Side-chain changes in a minibinder against a Chitinophaga DUF2384 protein

The target was a DUF2384 domain-containing protein from Chitinophaga, possibly just one domain of it: MNASPVKGKSGKEEREKSFVKKGGGDLLDSFESILGLQTIMFTEKEKIVKRGISKEQLAAIKEVFEFDYNTLSDLLAVTDRTLHLKKGKETFSMIVSDRIMALVELYSYGYAVFGDKDLFHTWMKSPNRALGGRMPLEVIETHPGLLEVRSLIRKVRKGV

The starting design was a helical minibinder of 85 residues: MKEEKKEMKDSRKSEKELQKILRKLKKLLKKVKKAKSKVKSGSKKSKKLKKIIEKIERKISVIEAFLNNTDNEQLSLVLEMFKNN

This is the structural model for those sequences.
Amino acid sequence: MNASPVKGKSGKEEREKSFVKKGGGDLLDSFESILGLQTIMFTEKEKIVKRGISKEQLAAIKEVFEFDYNTLSDLLAVTDRTLHLKKGKETFSMIVSDRIMALVELYSYGYAVFGDKDLFHTWMKSPNRALGGRMPLEVIETHPGLLEVRSLIRKVRKGV
Amino acid sequence: MKEEKKEMKDSRKSEKELQKILRKLKKLLKKVKKAKSKVKSGSKKSKKLKKIIEKIERKISVIEAFLNNTDNEQLSLVLEMFKNN
Repeated sequence: MNASPVKGKSGKEEREKSFVKKGGGDLLDSFESILGLQTIMFTEKEKIVKRGISKEQLAAIKEVFEFDYNTLSDLLAVTDRTLHLKKGKETFSMIVSDRIMALVELYSYGYAVFGDKDLFHTWMKSPNRALGGRMPLEVIETHPGLLEVRSLIRKVRKGV
Repeated sequence: MKEEKKEMKDSRKSEKELQKILRKLKKLLKKVKKAKSKVKSGSKKSKKLKKIIEKIERKISVIEAFLNNTDNEQLSLVLEMFKNN
């Protein structure tokens, strides 16, 4: 590569691609870190869960995966009021944080496998014969259902 | 409503159109794989063709996921998503 400039993008662009500084730069803090979470080692995910996921992080996750609060309330098994009462850097319990992590893992994987967020959302909201005619979005409200949906996404990746 | 009537397009028609797209993608995949096999392994062109192959394979897998496991009501929506790609 020519020294310059990587400028070209003119070069410089590469160092600063859309990696917009989000203050913090921590996991679950930026669009890219959330979308890439399924590739992160379990030890890092475990640290996040034990520390507790904050309301700010949940808000970023909600925006990235286009959840509404009613959907999150159902998926996390907490009331809509509980979700709204937390502010800023206040964290959810380890149990709720673990559930949030499971959702981020599933959705980051689904976005990656489907290659398009709208296709994945459509699939999650479509009745599925492998799930007895239920939508994946309904099924992931329980841990066994989440595991089954993850298995189905893996089959899409493999083409079988 | 008019919008609901459009959504009630024959889902079997949308299924057939998706199957047609699937066949075209599979034919394209064969052509690209053949082209890649004629190019020196590890070359810049070989790497580009590999990425194209992966994109085509992903589209095939996603269409099959909808055709195999989704009822017909959703297929018109899925078809529109692939028409714009």

The site on the target combined helical residues (A112 to F114, D118, L119, T122, W123, V156, R157 and G159) with loop residues (G115 and S126 to A130). All structures here were computed, and every gain or loss in binding reflects a prediction about the interface, not a measurement.

At the start, the binder's second helix laid R58 and V62 against target F114, S61 and A65 against V156, and F66 against L119, T122 and W123. S61 also hydrogen-bonded to the backbone of V156. Binder N69 touched target N128 and made a backbone-to-backbone hydrogen bond with R129. Just beyond, T70 in a loop and Q74 in the third helix met target S126, while M81 lay against D118 and L119, and F82 against L119. Each variant was made from, and compared with, the best design up to that point, which I'll call the reference.

The first change was S61G, and predicted affinity seemed about the same as the reference's. Glycine gave up the serine's hydrogen bond to target V156 and only grazed V156 and G159, and binder A65 lost its contact with V156 too. That suggests the hydrogen bond was dispensable in this setting. The starting design remained the reference.

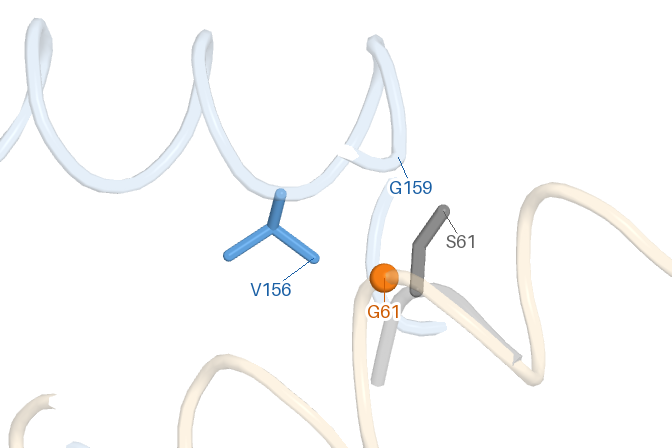
S61G near target V156 and G159, with the old side chain in gray, the new one in orange and the target's residues in blue. Each close-up shows one of several predicted models, with close polar atoms joined by dashes; the discussion ignores those that don't recur across predictions.

For R58Q, binding was expected to be stronger than the reference's. The arginine, on the second helix, had simply rested against target F114. Glutamine kept that contact and added hydrogen bonds to the backbone of A112 and V113. Its shorter, neutral side chain probably placed an amide at the right distance to pair with those backbone groups. R58Q was carried forward.

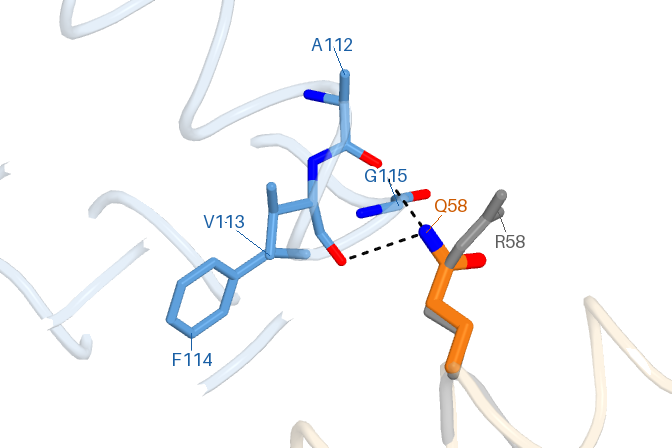
R58Q beside target A112, V113, F114 and G115.

Under A65L, N69T and T70S together, the modelled interface became weaker. Leucine at 65 reached target F114 and W123 as well as the V156 that alanine had touched. T69 lay against N128 without the asparagine's backbone bond to R129, while S70 traded the threonine's contact with S126 for a backbone hydrogen bond to R129. This variant alone couldn't say which change was responsible, and none was kept.

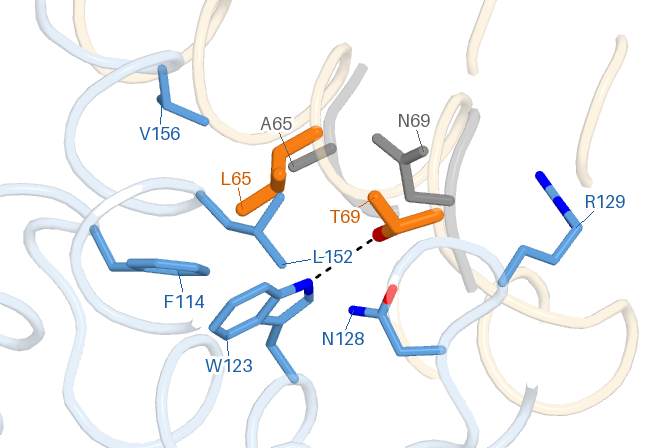
N69T and A65L among target F114, W123, N128, R129, L152 and V156.

A65L on its own was predicted to reduce affinity. Again the leucine spread from target V156 onto F114 and W123, and binder Q58 and M81 picked up contacts with V113 and T122, respectively. More contact did not make a better design. My inference is that alanine already suited the space between the helix and these bulky hydrophobic residues, and leucine crowded it.

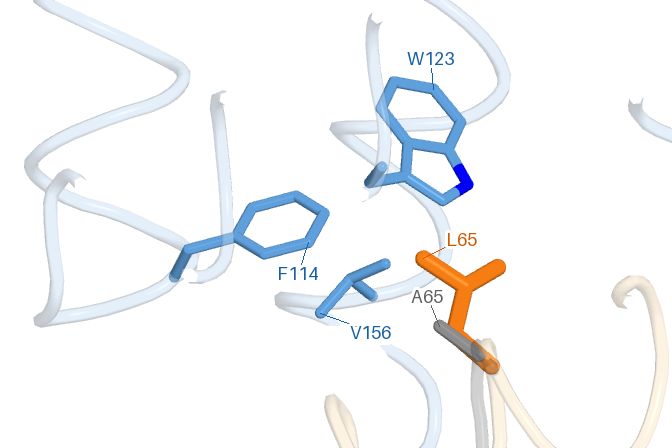
A65L with target F114, W123 and V156.

The variant with F66I and N69T lost a great deal of predicted affinity. It could not be placed on the target with confidence, so there were no new contacts to read. In the reference, the F66 ring lay among target F114, L119, T122 and W123, and N69 held the backbone of R129. A shorter, branched isoleucine might fill the ring's place poorly, though the threonine could also have contributed.

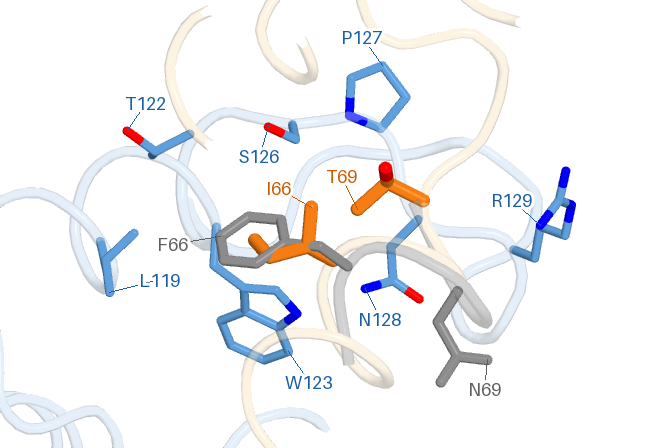
N69T and F66I with target L119, T122, W123 and S126 to R129.

With S61L and F66Y, computed affinity appeared far lower than the reference's, and the binding arrangement was uncertain. Leucine put a bulky group where serine had sat close to the backbone of target V156. Tyrosine added a hydroxyl to a ring in largely hydrophobic surroundings, which is costly if it finds no hydrogen-bonding partner. Either could have been the trouble.

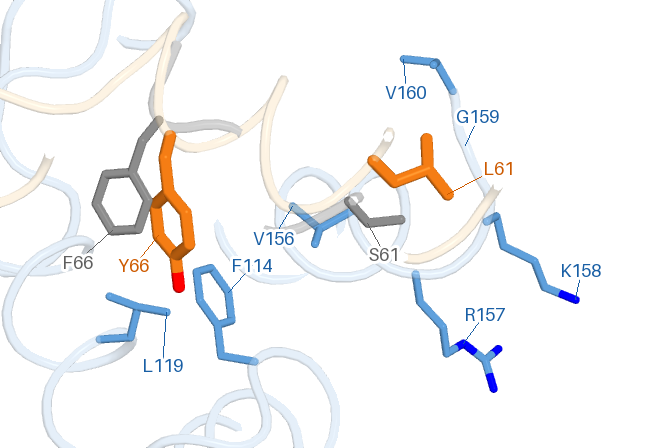
F66Y and S61L with target F114, L119 and V156 to V160.

For V62Y with F66W, we'd have expected much weaker binding than the reference's. The model gave no reliable placement for this variant either. V62 and F66 sat one helical turn apart and both touched target F114, so enlarging the pair plausibly overfilled that patch, though the two effects couldn't be separated.

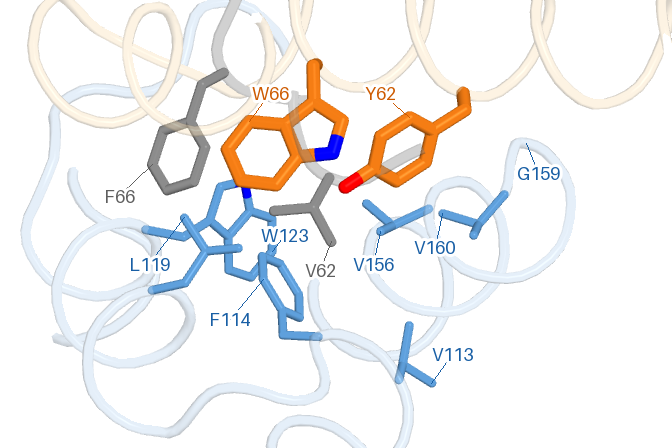
F66W and V62Y with target V113, F114, L119, W123 and V156.

Under E64K and T70S, the predicted interface became stronger. E64, on the second helix, had made no consistent contact, and lysine only brushed target G159. In the loop, serine gave up the threonine's contact with S126 and had no lasting partner, but neighboring N69 gained a hydrogen bond to the backbone of target R129. The smaller side chain may have let the loop settle differently, or the charge reversal may have helped. Both changes went into the reference.

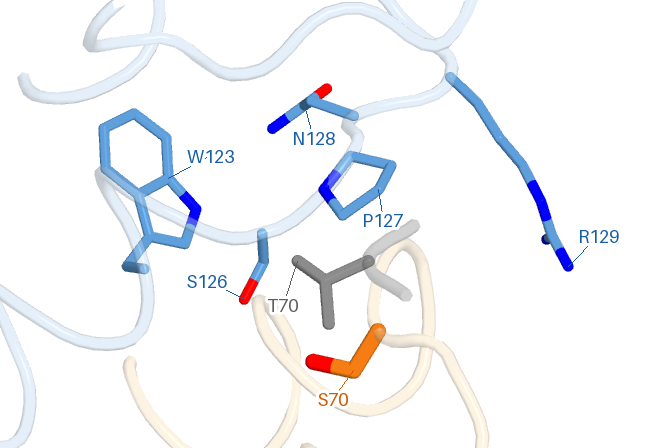
T70S near target W123 and S126 to R129.

The combination of E54D, N68D and Q74A was predicted to enhance affinity. Position 54 stayed clear of the target, and position 68 barely met target R129 before or after, although aspartate could offer that arginine some electrostatic attraction. Q74 had by now been resting on target T122, and alanine only skimmed T122 and S126.

Meanwhile binder L77 came onto T122 and V78 onto L119, and N69 exchanged its recently gained bond to R129 for a backbone-to-backbone one. Trimming position 74 may have let the third helix lie closer, but no variant isolated that change. All three were carried forward.

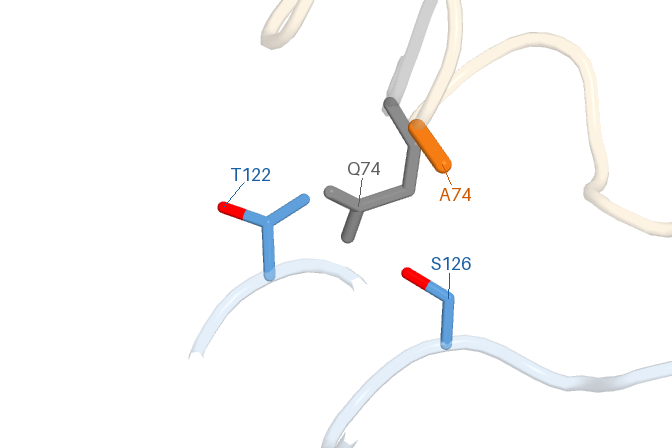
Q74A beside target T122 and S126.

The variant combining S61G, A65L and N69T lost much of its modelled affinity. G61 lacked the hydrogen bond to target V156, and L65 pressed against F114, W123, L152 and V156. T69 moved onto S126 while bonding to R129 through the backbone, and new backbone bonds linked binder L67 and D68 to R129 and S70 to P127. On the third helix, V78 left target L119 and M81 left D118. It looked as though the binder had shifted toward the target's loop at that helix's expense.

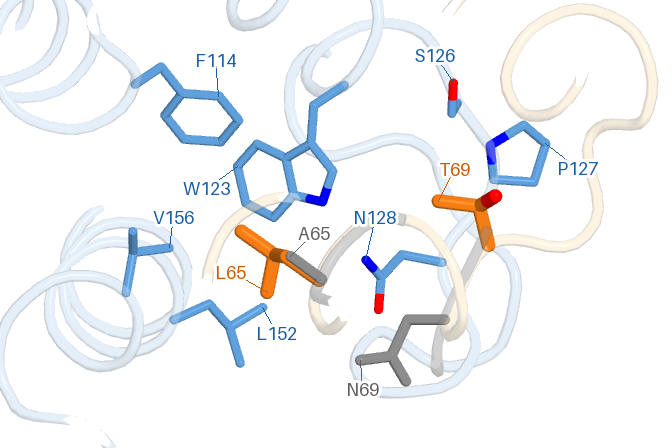
N69T and A65L with target F114, W123, S126 to N128, L152 and V156.

A65L was then tried alone on the updated reference, and its predicted affinity was lower. As before, leucine touched target F114, W123 and V156, where alanine had met just V156. The same result in a second background supported the idea that this position had little room.

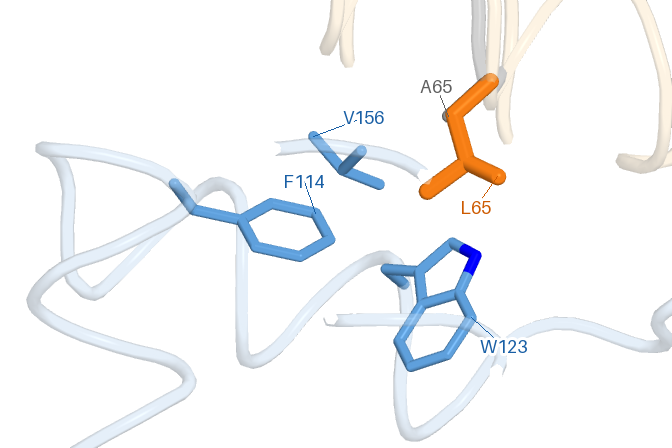
A65L against target F114, W123 and V156.

For M1S, K9R and A65L together, binding was expected to be far weaker than the reference's. Position 1 at the binder's N-terminus and position 9 in its first helix had no regular contact with the target in either form, and L65 made the same contacts as when tried alone. The leucine probably accounted for part of the loss, but the contacts didn't explain why the drop was larger.

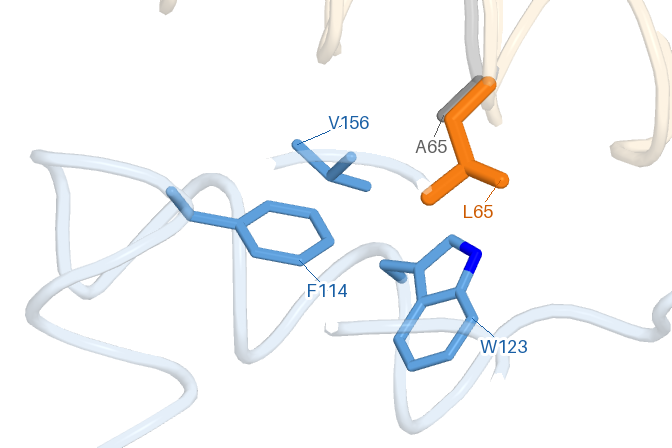
A65L next to target F114, W123 and V156.

Under N69T and M81L, the computed interface became much weaker. T69 lost the backbone bond to target R129 and leaned on S126, while binder S70 bonded to the backbone of P127 and D71 to S126. On the third helix, L81 kept target L119 but not the methionine's contact with D118, and V78 came off L119. Threonine branches close to the backbone and may have reshaped the end of the second helix, although the shorter reach of leucine could also have mattered.

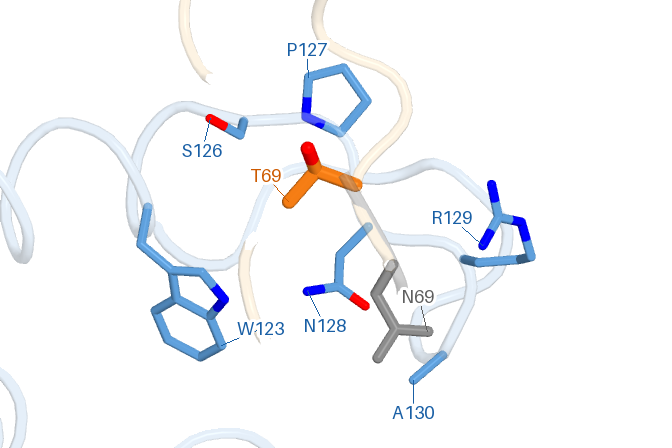
N69T with target W123 and S126 to A130.

S61I with D68A was predicted to reduce affinity sharply. Isoleucine lost the serine's hydrogen bond and packing at target V156, making only glancing contact with V113 and V156. A68 gained a backbone hydrogen bond to target R129 but gave up the negative charge near it. Since glycine had been tolerated at 61, bulk seemed a likelier problem there than the missing hydroxyl, though D68A may have shared the blame.

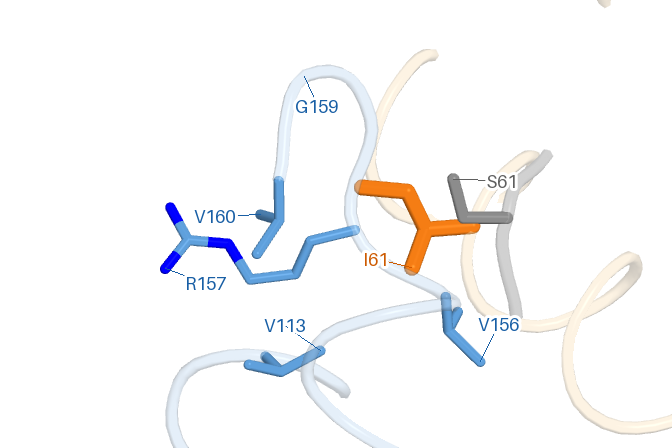
S61I near target V113, V156, R157, G159 and V160.

The V62E variant suffered a large loss of predicted affinity. Valine had packed against target F114, and with glutamate the model found no dependable way to seat the binder. This was a single change, so the inference was fairly direct: a carboxylate would have to shed water to sit against that aromatic ring, with little to compensate.

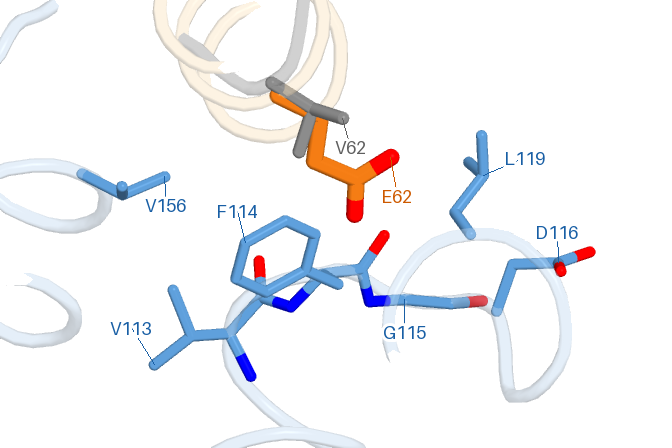
V62E laid onto the earlier design's pose, with target V113 to D116, L119 and V156.

With S70A, modelled affinity seemed lower than the reference's. In the current reference the serine lightly touched target W123 and P127. Alanine lightly touched P127 and R129, and binder N69 gained contact with N128. Such faint contacts didn't explain the loss, though the serine hydroxyl may have helped the binder's loop hold its shape.

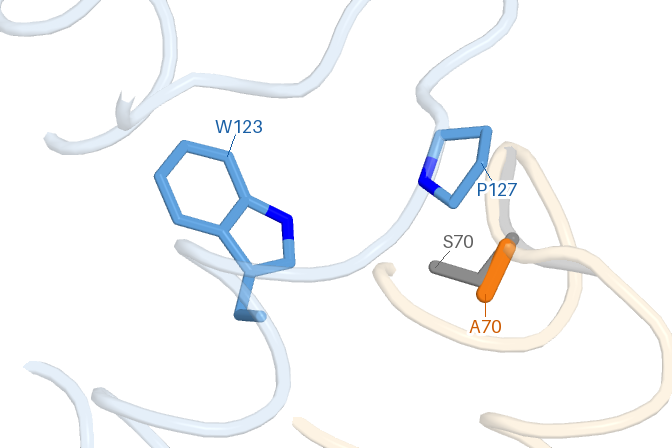
S70A near target W123 and P127.

For F66L with L77M, binding was expected to be far weaker, and no trustworthy arrangement emerged. The pair replaced the ring lying among target F114, L119, T122 and W123 along with the leucine on T122. Leucine is hydrophobic but lacks phenylalanine's broad, flat face, which may have left a gap, although L77M couldn't be ruled out as a cause.

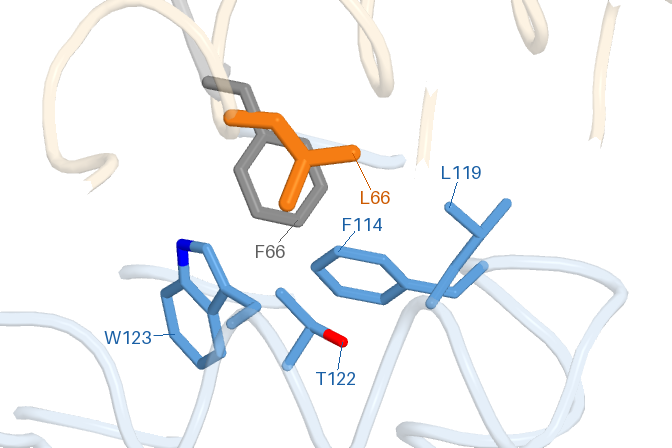
F66L among target F114, L119, T122 and W123.

The best design overall carried E54D, R58Q, E64K, N68D, T70S and Q74A. It was predicted to bind far better than the start, with a confidently modelled interface.

Its sequence was: MKEEKKEMKDSRKSEKELQKILRKLKKLLKKVKKAKSKVKSGSKKSKKLKKIIDKIEQKISVIKAFLDNSDNEALSLVLEMFKNN

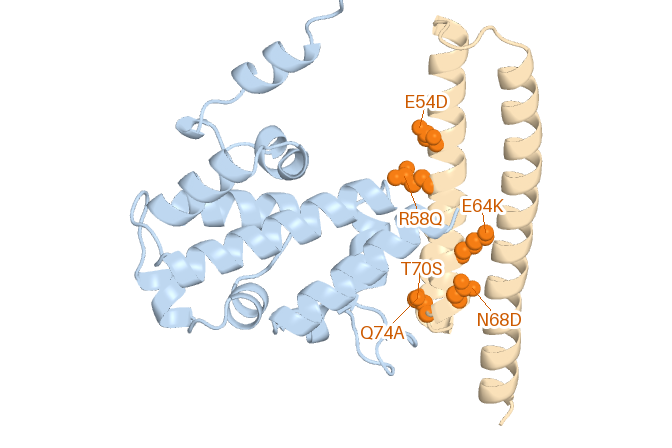
The whole final complex, with the target in pale blue, the binder in pale orange and the side chains that differ from the start as orange spheres.

Taken together, the predictions favored a close hydrophobic fit over target F114, L119, T122, W123 and V156. On the binder's second helix, that meant a compact nonpolar valine at 62, alanine at 65, a small residue at 61 and phenylalanine at 66. Every replacement of F66 came with a large predicted loss, though always alongside another change. On the third helix, L77, V78, M81 and F82 covered target T122, L119 and D118, with alanine at 74 in the best design.

At the edges, the predictions favored polar residues: glutamine at 58 to reach the backbone of target A112 and V113, asparagine at 69 with its backbone paired to R129, and serine over alanine at 70. The clearest things to avoid were leucine at 65 and a negative charge at 62. Bulky residues at 61 or 62 and threonine at 69 also looked unfavorable, but were only tried in combinations.